Client: What surface of the target does the binder cover?

Consultant: A helical face and an adjoining loop, mixing acidic and hydrophobic side chains, on a CdiI immunity protein domain-containing protein from an unclassified Streptomyces. All structures and binding outcomes here are computational predictions, not experimental measurements.

Client: The target sequence is: MNPHVRNFFRVYLDLERGYENTGYLRPTLLSCKDSYVDLIRTGFEQIMSDTDFGPAEYEGLTDIEFPDKETLDAYLQDMYDYLFGDAPEQPMPPGQPESPDHLLHRRTPA

The starting antibody Fv is: VH: QVQLQESGPELVKPGASVKISCKASGYTFTIFSMSWVKQSNGKSLEWIGIILPRNGRANYNQKFKGKATLTVDQASSTAYMQLNSLTSEDSAVYYCVRGQSLLFERFYWGQGTTLTVSS VL: DIVLTQSPSSIYASLGERVTLTCKASQDIYRLLNWFQQKPGKSPKTLIYRASKLADGVPSRFSGGGSGQDYSLTISSLEFEDIGIYYCLQNFDHPYTFGGGTRLEIK

In silico complex, binder last:
Amino acid sequence: MNPHVRNFFRVYLDLERGYENTGYLRPTLLSCKDSYVDLIRTGFEQIMSDTDFGPAEYEGLTDIEFPDKETLDAYLQDMYDYLFGDAPEQPMPPGQPESPDHLLHRRTPA
Amino acid sequence: QVQLQESGPELVKPGASVKISCKASGYTFTIFSMSWVKQSNGKSLEWIGIILPRNGRANYNQKFKGKATLTVDQASSTAYMQLNSLTSEDSAVYYCVRGQSLLFERFYWGQGTTLTVSS
Amino acid sequence: DIVLTQSPSSIYASLGERVTLTCKASQDIYRLLNWFQQKPGKSPKTLIYRASKLADGVPSRFSGGGSGQDYSLTISSLEFEDIGIYYCLQNFDHPYTFGGGTRLEIK
Repeated sequence: MNPHVRNFFRVYLDLERGYENTGYLRPTLLSCKDSYVDLIRTGFEQIMSDTDFGPAEYEGLTDIEFPDKETLDAYLQDMYDYLFGDAPEQPMPPGQPESPDHLLHRRTPA
Repeated sequence: QVQLQESGPELVKPGASVKISCKASGYTFTIFSMSWVKQSNGKSLEWIGIILPRNGRANYNQKFKGKATLTVDQASSTAYMQLNSLTSEDSAVYYCVRGQSLLFERFYWGQGTTLTVSS
Repeated sequence: DIVLTQSPSSIYASLGERVTLTCKASQDIYRLLNWFQQKPGKSPKTLIYRASKLADGVPSRFSGGGSGQDYSLTISSLEFEDIGIYYCLQNFDHPYTFGGGTRLEIK
């Protein structure tokens, strides 16, 4: 894994930052040089196509626990669509509130 | 080849609702966003909103919240826009627009649907 | 919302002339700017994405540039088929917004 891609996950998607829904992650990334943005994009694509990249590997980068590979892959796809596509909302990892009216019922500990 | 086929022209009365369709072909429907754009007076362009066919989530320009509702049918590769409580200000050409994918693809535009709201 | 201001509103130019259109954003949009051409009676067609990248099938006489708030579209040698309205669109932040358009006519 490229050190810049590893650092992106550790700094911006980790336990401290990964649950922030401020809407600033996409603007912050896209304000960087095109070469850096393209590097992070291709790194996401490589991780998302890696059949051996699962919750243990992701937790090693971010300290965020996912219950299974299917849930992790769905989150990574949603994050990719937010960062590099047209999706307007940043996805949330498991165990964080999305809205007040669904807060207590959306996530159950496995 | 990518094609976006919109439904035909609509003539409707004030206060009615209309549902415009956009049938996509030539690509995998679920991997690209679909947006809708209003063209007024043959010139002014406004982005109405965007829907992600993969999960059905939509986001709207605040100006069009309550006016427009975006939906998709994955089985038929068709996006829909419903416009409610029509007034003469809703008379325009409406385009569906396939967004950018993961790999530097351009926006693709439907042929447009002319909506005329007349009393 | 991010406001895009296009200028001039109209251009009257001769065949073979170099033509430059501008699009000014109300804030930095980090080169997330698209240019579209709309020929009379047709739907818009993408020319440029990400400020300077030419879409497939677009003639090489079209080019885009700029950064920050200031962007431009250049036609190196105007041809008759280039008549129409040109729009810029920012896809940096939601809602996406268009400029008011520049009408291009042949003298």

How are residues named?

Consultant: Numbering is sequential along each chain. H: and L: mark the binder's heavy and light chains; target residues have no prefix. Each round is compared with the parent, the best design so far.

Client: What does H:S33N do? That CDR-H1 serine hydrogen-bonds to Asp86 and rests against it.

Consultant: It ranks far worse, and no reliable pose emerges. Asparagine can also donate hydrogen bonds, but may be too large here.

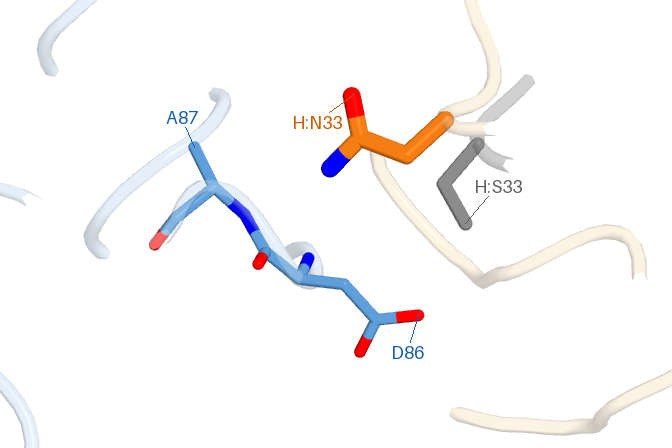
H:S33N beside Asp86 and Ala87, with the old side chain gray, the new one orange and target residues blue. The close-ups each come from a single predicted structure, whose polar contacts are dashed; the description keeps to bonds found in a majority of the models.

Client: And H:N59W, in CDR-H2, where the asparagine touches Pro88?

Consultant: The calculation favors it, so it becomes the parent. Tryptophan covers Ala87, Pro88 and Glu89, although H:Leu52 loses Ala87. A broad ring probably suits this stretch of loop.

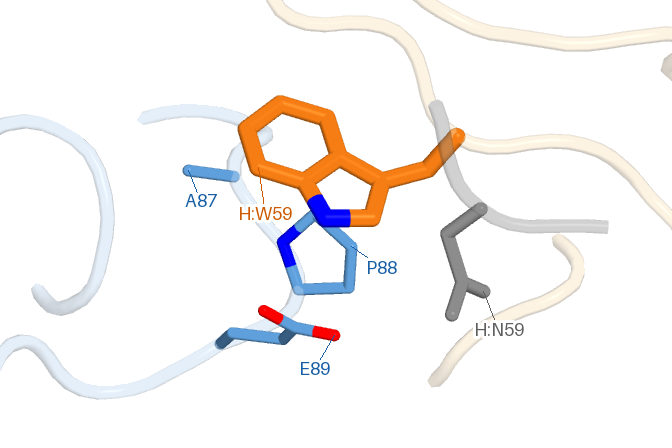
H:N59W with Ala87, Pro88 and Glu89.

Client: In CDR-H3, H:Leu102 lies against Tyr80. What about H:L102M?

Consultant: The ranking is essentially unchanged, and the parent stays. Methionine meets the same tyrosine, apparently offering nothing extra.

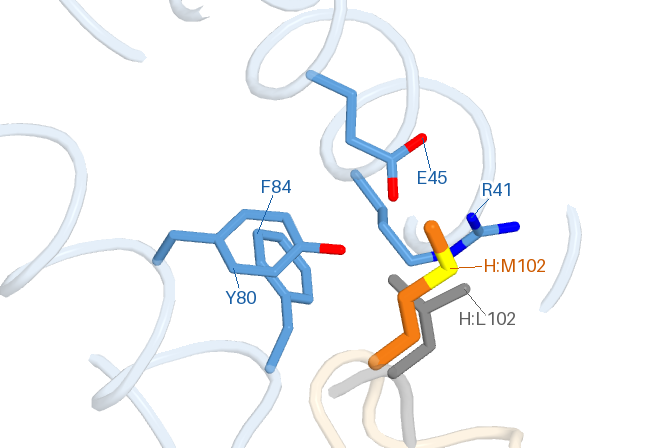
H:L102M with Arg41, Glu45, Tyr80 and Phe84.

Client: How does H:S33A fare, removing the hydroxyl that bonds to Asp86?

Consultant: It ranks worse. Alanine only grazes Asp86, the pose shifts, and the salt bridge from L:Arg50 to Asp38 disappears. Small size alone seems insufficient; the hydroxyl probably matters too.

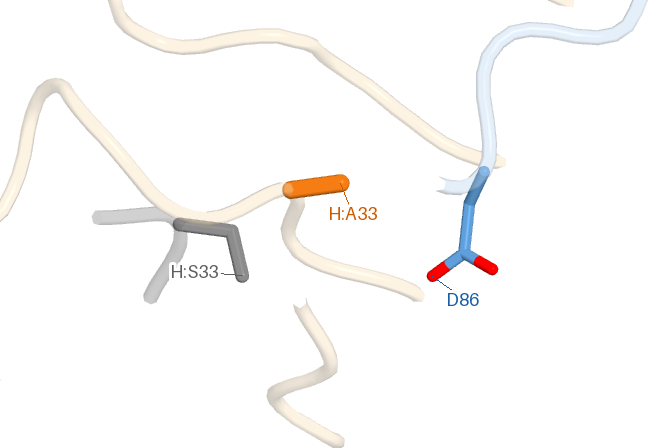
H:S33A beside Asp86.

Client: What about H:I31S with H:L102F? The isoleucine has no lasting target contact, and the leucine touches Tyr80.

Consultant: The pair is predicted to strengthen binding and is carried forward. In a shifted pose, H:Phe102 nestles among Leu30, Asp34, Val37, Asp38, Arg41 and Phe84, and forms a backbone-to-backbone hydrogen bond with Phe84. H:Ser31 makes no regular contact. The ring is the likelier cause, but this round cannot separate them.

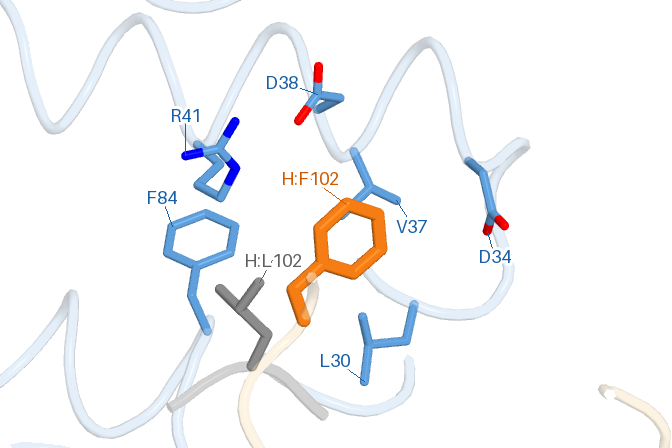
H:L102F with Leu30, Asp34, Val37, Asp38, Arg41 and Phe84, the old binder overlaid on the new pose.

Client: Take H:R57K with H:S101Y. In this parent, the arginine forms a salt bridge with Glu89, and the serine brushes Phe84 and Gly85.

Consultant: The calculation disfavors them. Lysine keeps the bridge, while tyrosine only skims Glu45, Tyr80 and Phe84. The pose moves and H:Phe102 loses Leu30 and Asp34, which may be the cost, though neither substitution can be singled out.

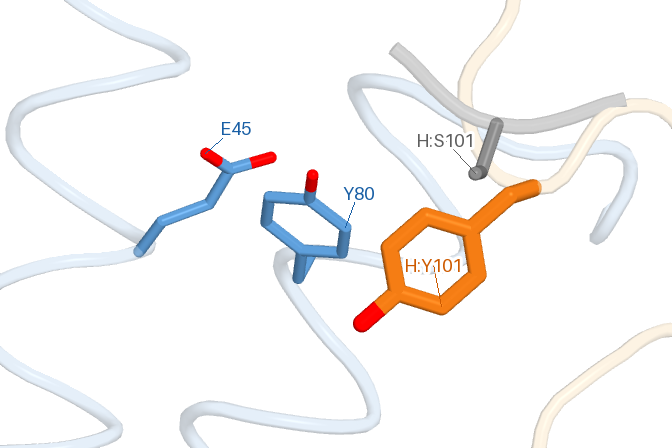
H:S101Y with Glu45 and Tyr80, the old binder overlaid on the new pose.

Client: What of H:R54N with L:Y96I? The arginine touches Gln77 and bridges to Asp78 and Asp81. The CDR-L3 tyrosine hydrogen-bonds to Arg26 and the Asp86 backbone, and contacts Pro88.

Consultant: They rank far worse, with no dependable pose. One removes a positive charge facing two carboxylates, the other a ring and its hydroxyl. Either loss could be responsible.

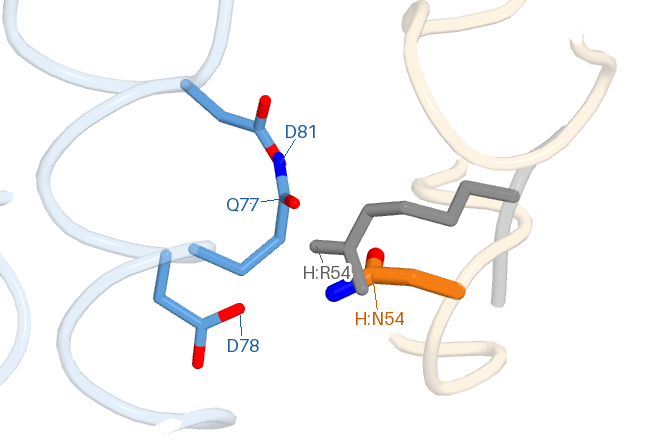
H:R54N with Gln77, Asp78 and Asp81.

Client: And L:Y30I with L:K53N? The tyrosine lies against Tyr24 and Pro27; the lysine pairs with Asp34.

Consultant: Binding is predicted to weaken. Isoleucine touches Pro27 and Leu30 but not Tyr24, and asparagine finds no stable partner. H:Phe102 also loses Asp34 and Asp38. The missing ring, the missing charge or both may explain it.

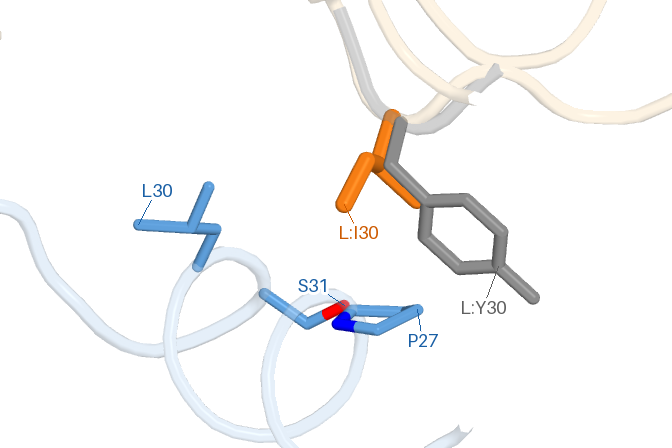
L:Y30I with Pro27, Leu30 and Ser31, the old binder overlaid on the new pose.

Client: What happens with H:F102L, replacing the ring that sits among Leu30, Val37, Phe84 and their neighbors?

Consultant: It ranks worse. Leucine makes only glancing contact with Tyr80 and Phe84, the pose shifts, and L:Tyr30 leaves Tyr24 and Pro27. Because H:Ser31 remains, this isolates a benefit from phenylalanine, which seems to fill a hollow that leucine and methionine do not occupy.

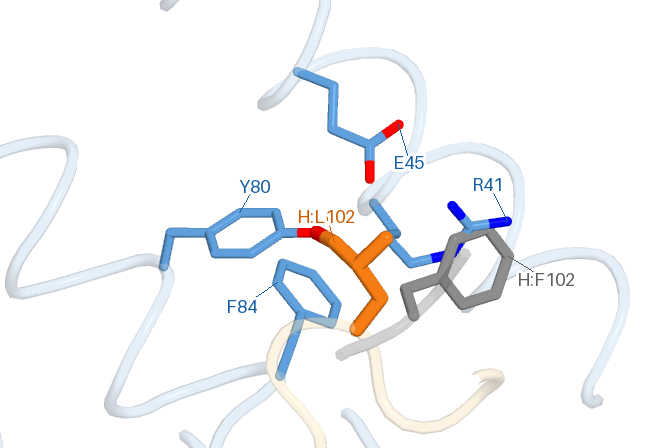
H:F102L with Arg41, Glu45, Tyr80 and Phe84, the old binder overlaid on the new pose.

Client: In CDR-L2, L:Arg50 touches Leu30 and forms a salt bridge with Asp34. What does L:R50L do?

Consultant: The calculation strongly disfavors it. Leucine retains Leu30 but cannot pair with Asp34, and H:Phe102 loses Leu30, Asp34 and Val37. The arginine probably supplies charge complementarity and helps seat that ring.

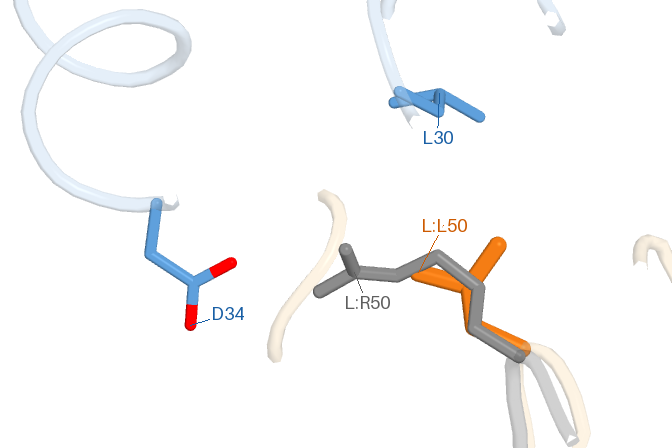
L:R50L with Leu30 and Asp34.

Client: Consider H:S33M with L:Y96F. The serine hydrogen-bonds to Asp86; the tyrosine bonds to its backbone and to Arg26, and touches Pro88.

Consultant: This ranks far worse. In a shifted pose, both replacements press against Asp86, and methionine also meets Ala87, but neither side chain hydrogen-bonds. Surrounding a carboxylate with nonpolar groups is probably costly, though the blame cannot be divided.

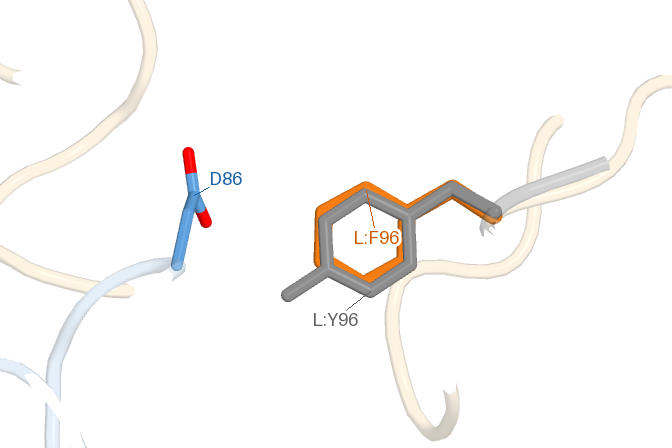
L:Y96F beside Asp86, the old binder overlaid on the new pose.

Client: How about H:L52H with H:F107K? In this parent the leucine contacts Ala87, and the phenylalanine grazes Asp86.

Consultant: Predicted binding weakens sharply. Histidine touches Asp81 and Ala87, while lysine has no consistent contact. H:Ser33 trades its bond to Asp86 for one to the Gly85 backbone, and H:Arg54 loses Asp78. Either substitution might be disturbing this polar network.

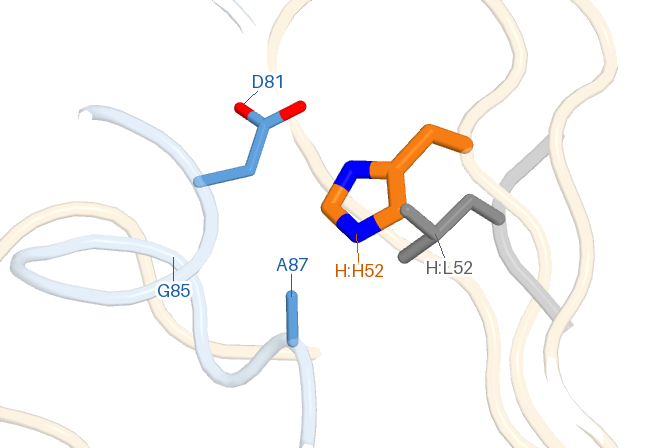
H:L52H with Asp81, Gly85 and Ala87.

Client: And L:R50S with L:F92L? The arginine engages Leu30 and Asp34, and the phenylalanine lies against Tyr24 and Pro27.

Consultant: They rank far below the parent. Serine no longer holds the target, and leucine keeps only Pro27. The result fits the earlier loss of L:Arg50, so the separate cost of L:F92L is unclear.

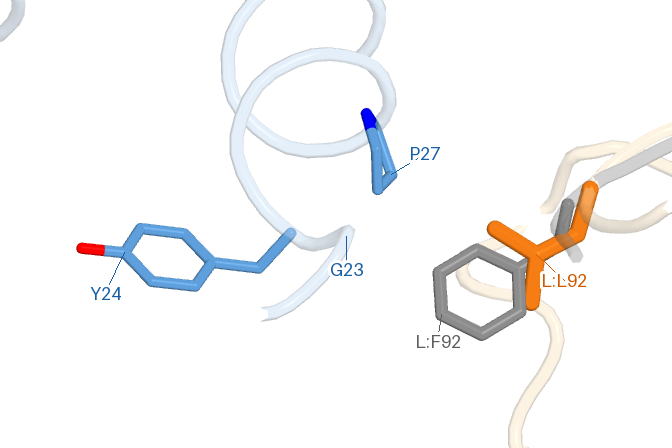
L:F92L with Gly23, Tyr24 and Pro27.

Client: What about H:L103P, where the CDR-H3 leucine touches Arg41?

Consultant: It ranks better and becomes the parent. Proline keeps the Arg41 contact, and H:Gln100 gains hydrogen bonds to the backbones of Phe84 and Gly85, although H:Trp59 loses Glu89. Proline restricts the backbone, so it may hold the loop in a suitable shape.

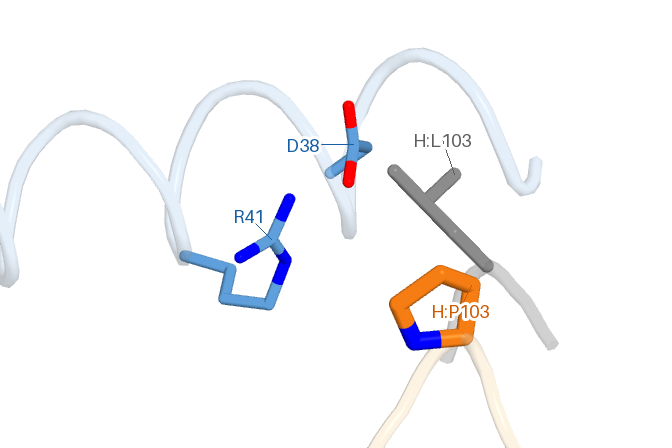
H:L103P with Asp38 and Arg41.

Client: What do H:S101R and H:F104Y do together? The serine brushes Phe84 and Gly85; the phenylalanine has no lasting contact in this parent.

Consultant: They rank about level with the parent, which stays. Arginine forms a salt bridge with Glu45 and both hydrogen-bonds to and leans on Tyr80, while tyrosine remains unengaged. H:Gln100 loses its bond to Phe84, perhaps offsetting the gains.

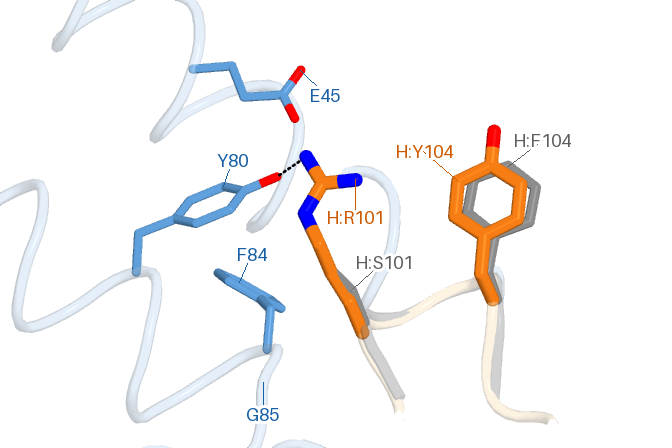
H:S101R and H:F104Y with Glu45, Tyr80, Phe84 and Gly85.

Client: And H:F104Y alone, replacing that unengaged phenylalanine?

Consultant: The calculation is indifferent. Tyrosine makes no steady contact either, so its hydroxyl presumably has nothing on the target to bond with.

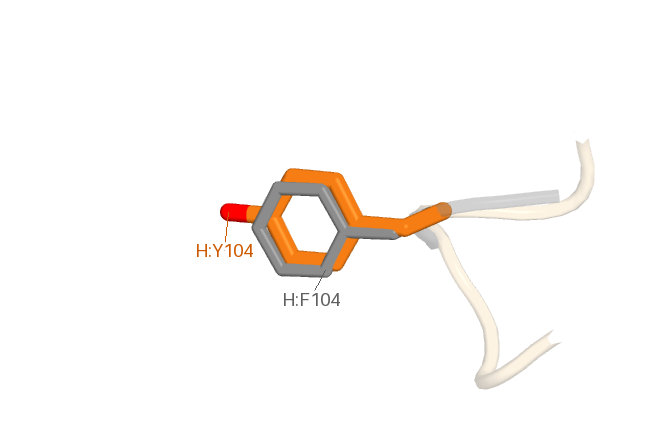
H:F104Y, with no target residue near enough to be drawn.

Client: What about H:S101R alone, at the serine beside Phe84 and Gly85?

Consultant: Predicted binding stays about the same. Arginine rests against Tyr80 without the Glu45 bridge, suggesting that this bridge is not a dependable gain.

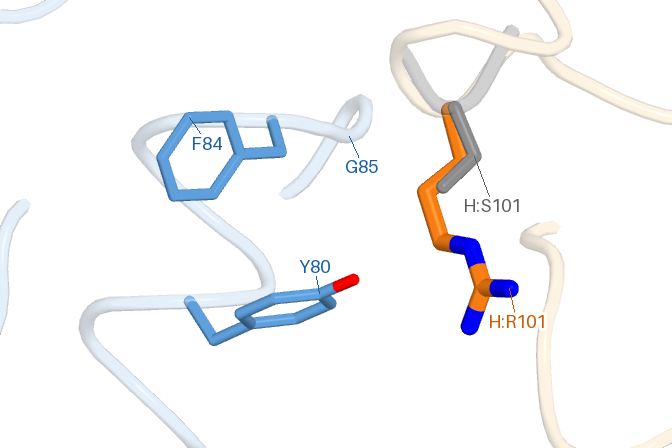
H:S101R with Tyr80, Phe84 and Gly85.

Client: Which design is best overall?

Consultant: The one carrying H:I31S, H:N59W, H:L102F and H:L103P. It ranks far better than the start, and its interface is predicted with confidence.

Its sequence is: VH: QVQLQESGPELVKPGASVKISCKASGYTFTSFSMSWVKQSNGKSLEWIGIILPRNGRAWYNQKFKGKATLTVDQASSTAYMQLNSLTSEDSAVYYCVRGQSFPFERFYWGQGTTLTVSS VL: DIVLTQSPSSIYASLGERVTLTCKASQDIYRLLNWFQQKPGKSPKTLIYRASKLADGVPSRFSGGGSGQDYSLTISSLEFEDIGIYYCLQNFDHPYTFGGGTRLEIK

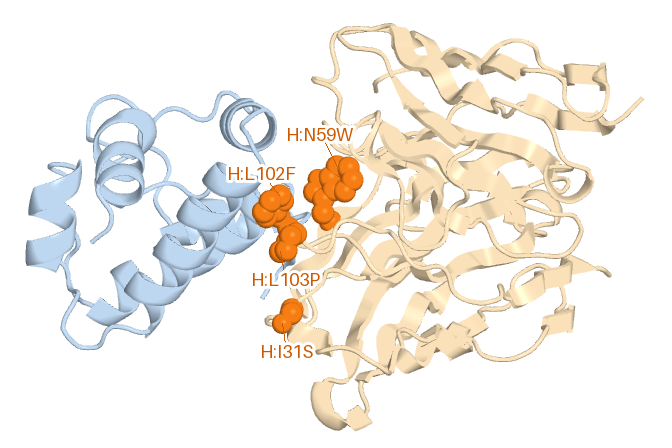
The final complex, with the target pale blue, the binder pale orange and side chains differing from the start as orange spheres.

Client: So what does this target want from a binder?

Consultant: The predictions favor a small hydroxyl side chain at H:33 for Asp86, phenylalanine at H:102 against Val37 and Phe84, proline at H:103 beside Arg41, tryptophan at H:59 over Pro88, and arginine at L:50 facing Asp34.

Evidence from paired substitutions is less certain, but supports keeping H:Arg54 for Asp78 and Asp81, L:Lys53 for Asp34, L:Tyr96 for Asp86, and the rings of L:Tyr30 and L:Phe92 against Tyr24 and Pro27.

H:S101R and H:F104Y offer no predicted gain. The calculation argues against removing positive charges that face the aspartates, replacing the hydroxyls around Asp86, or swapping the H:102 ring for leucine.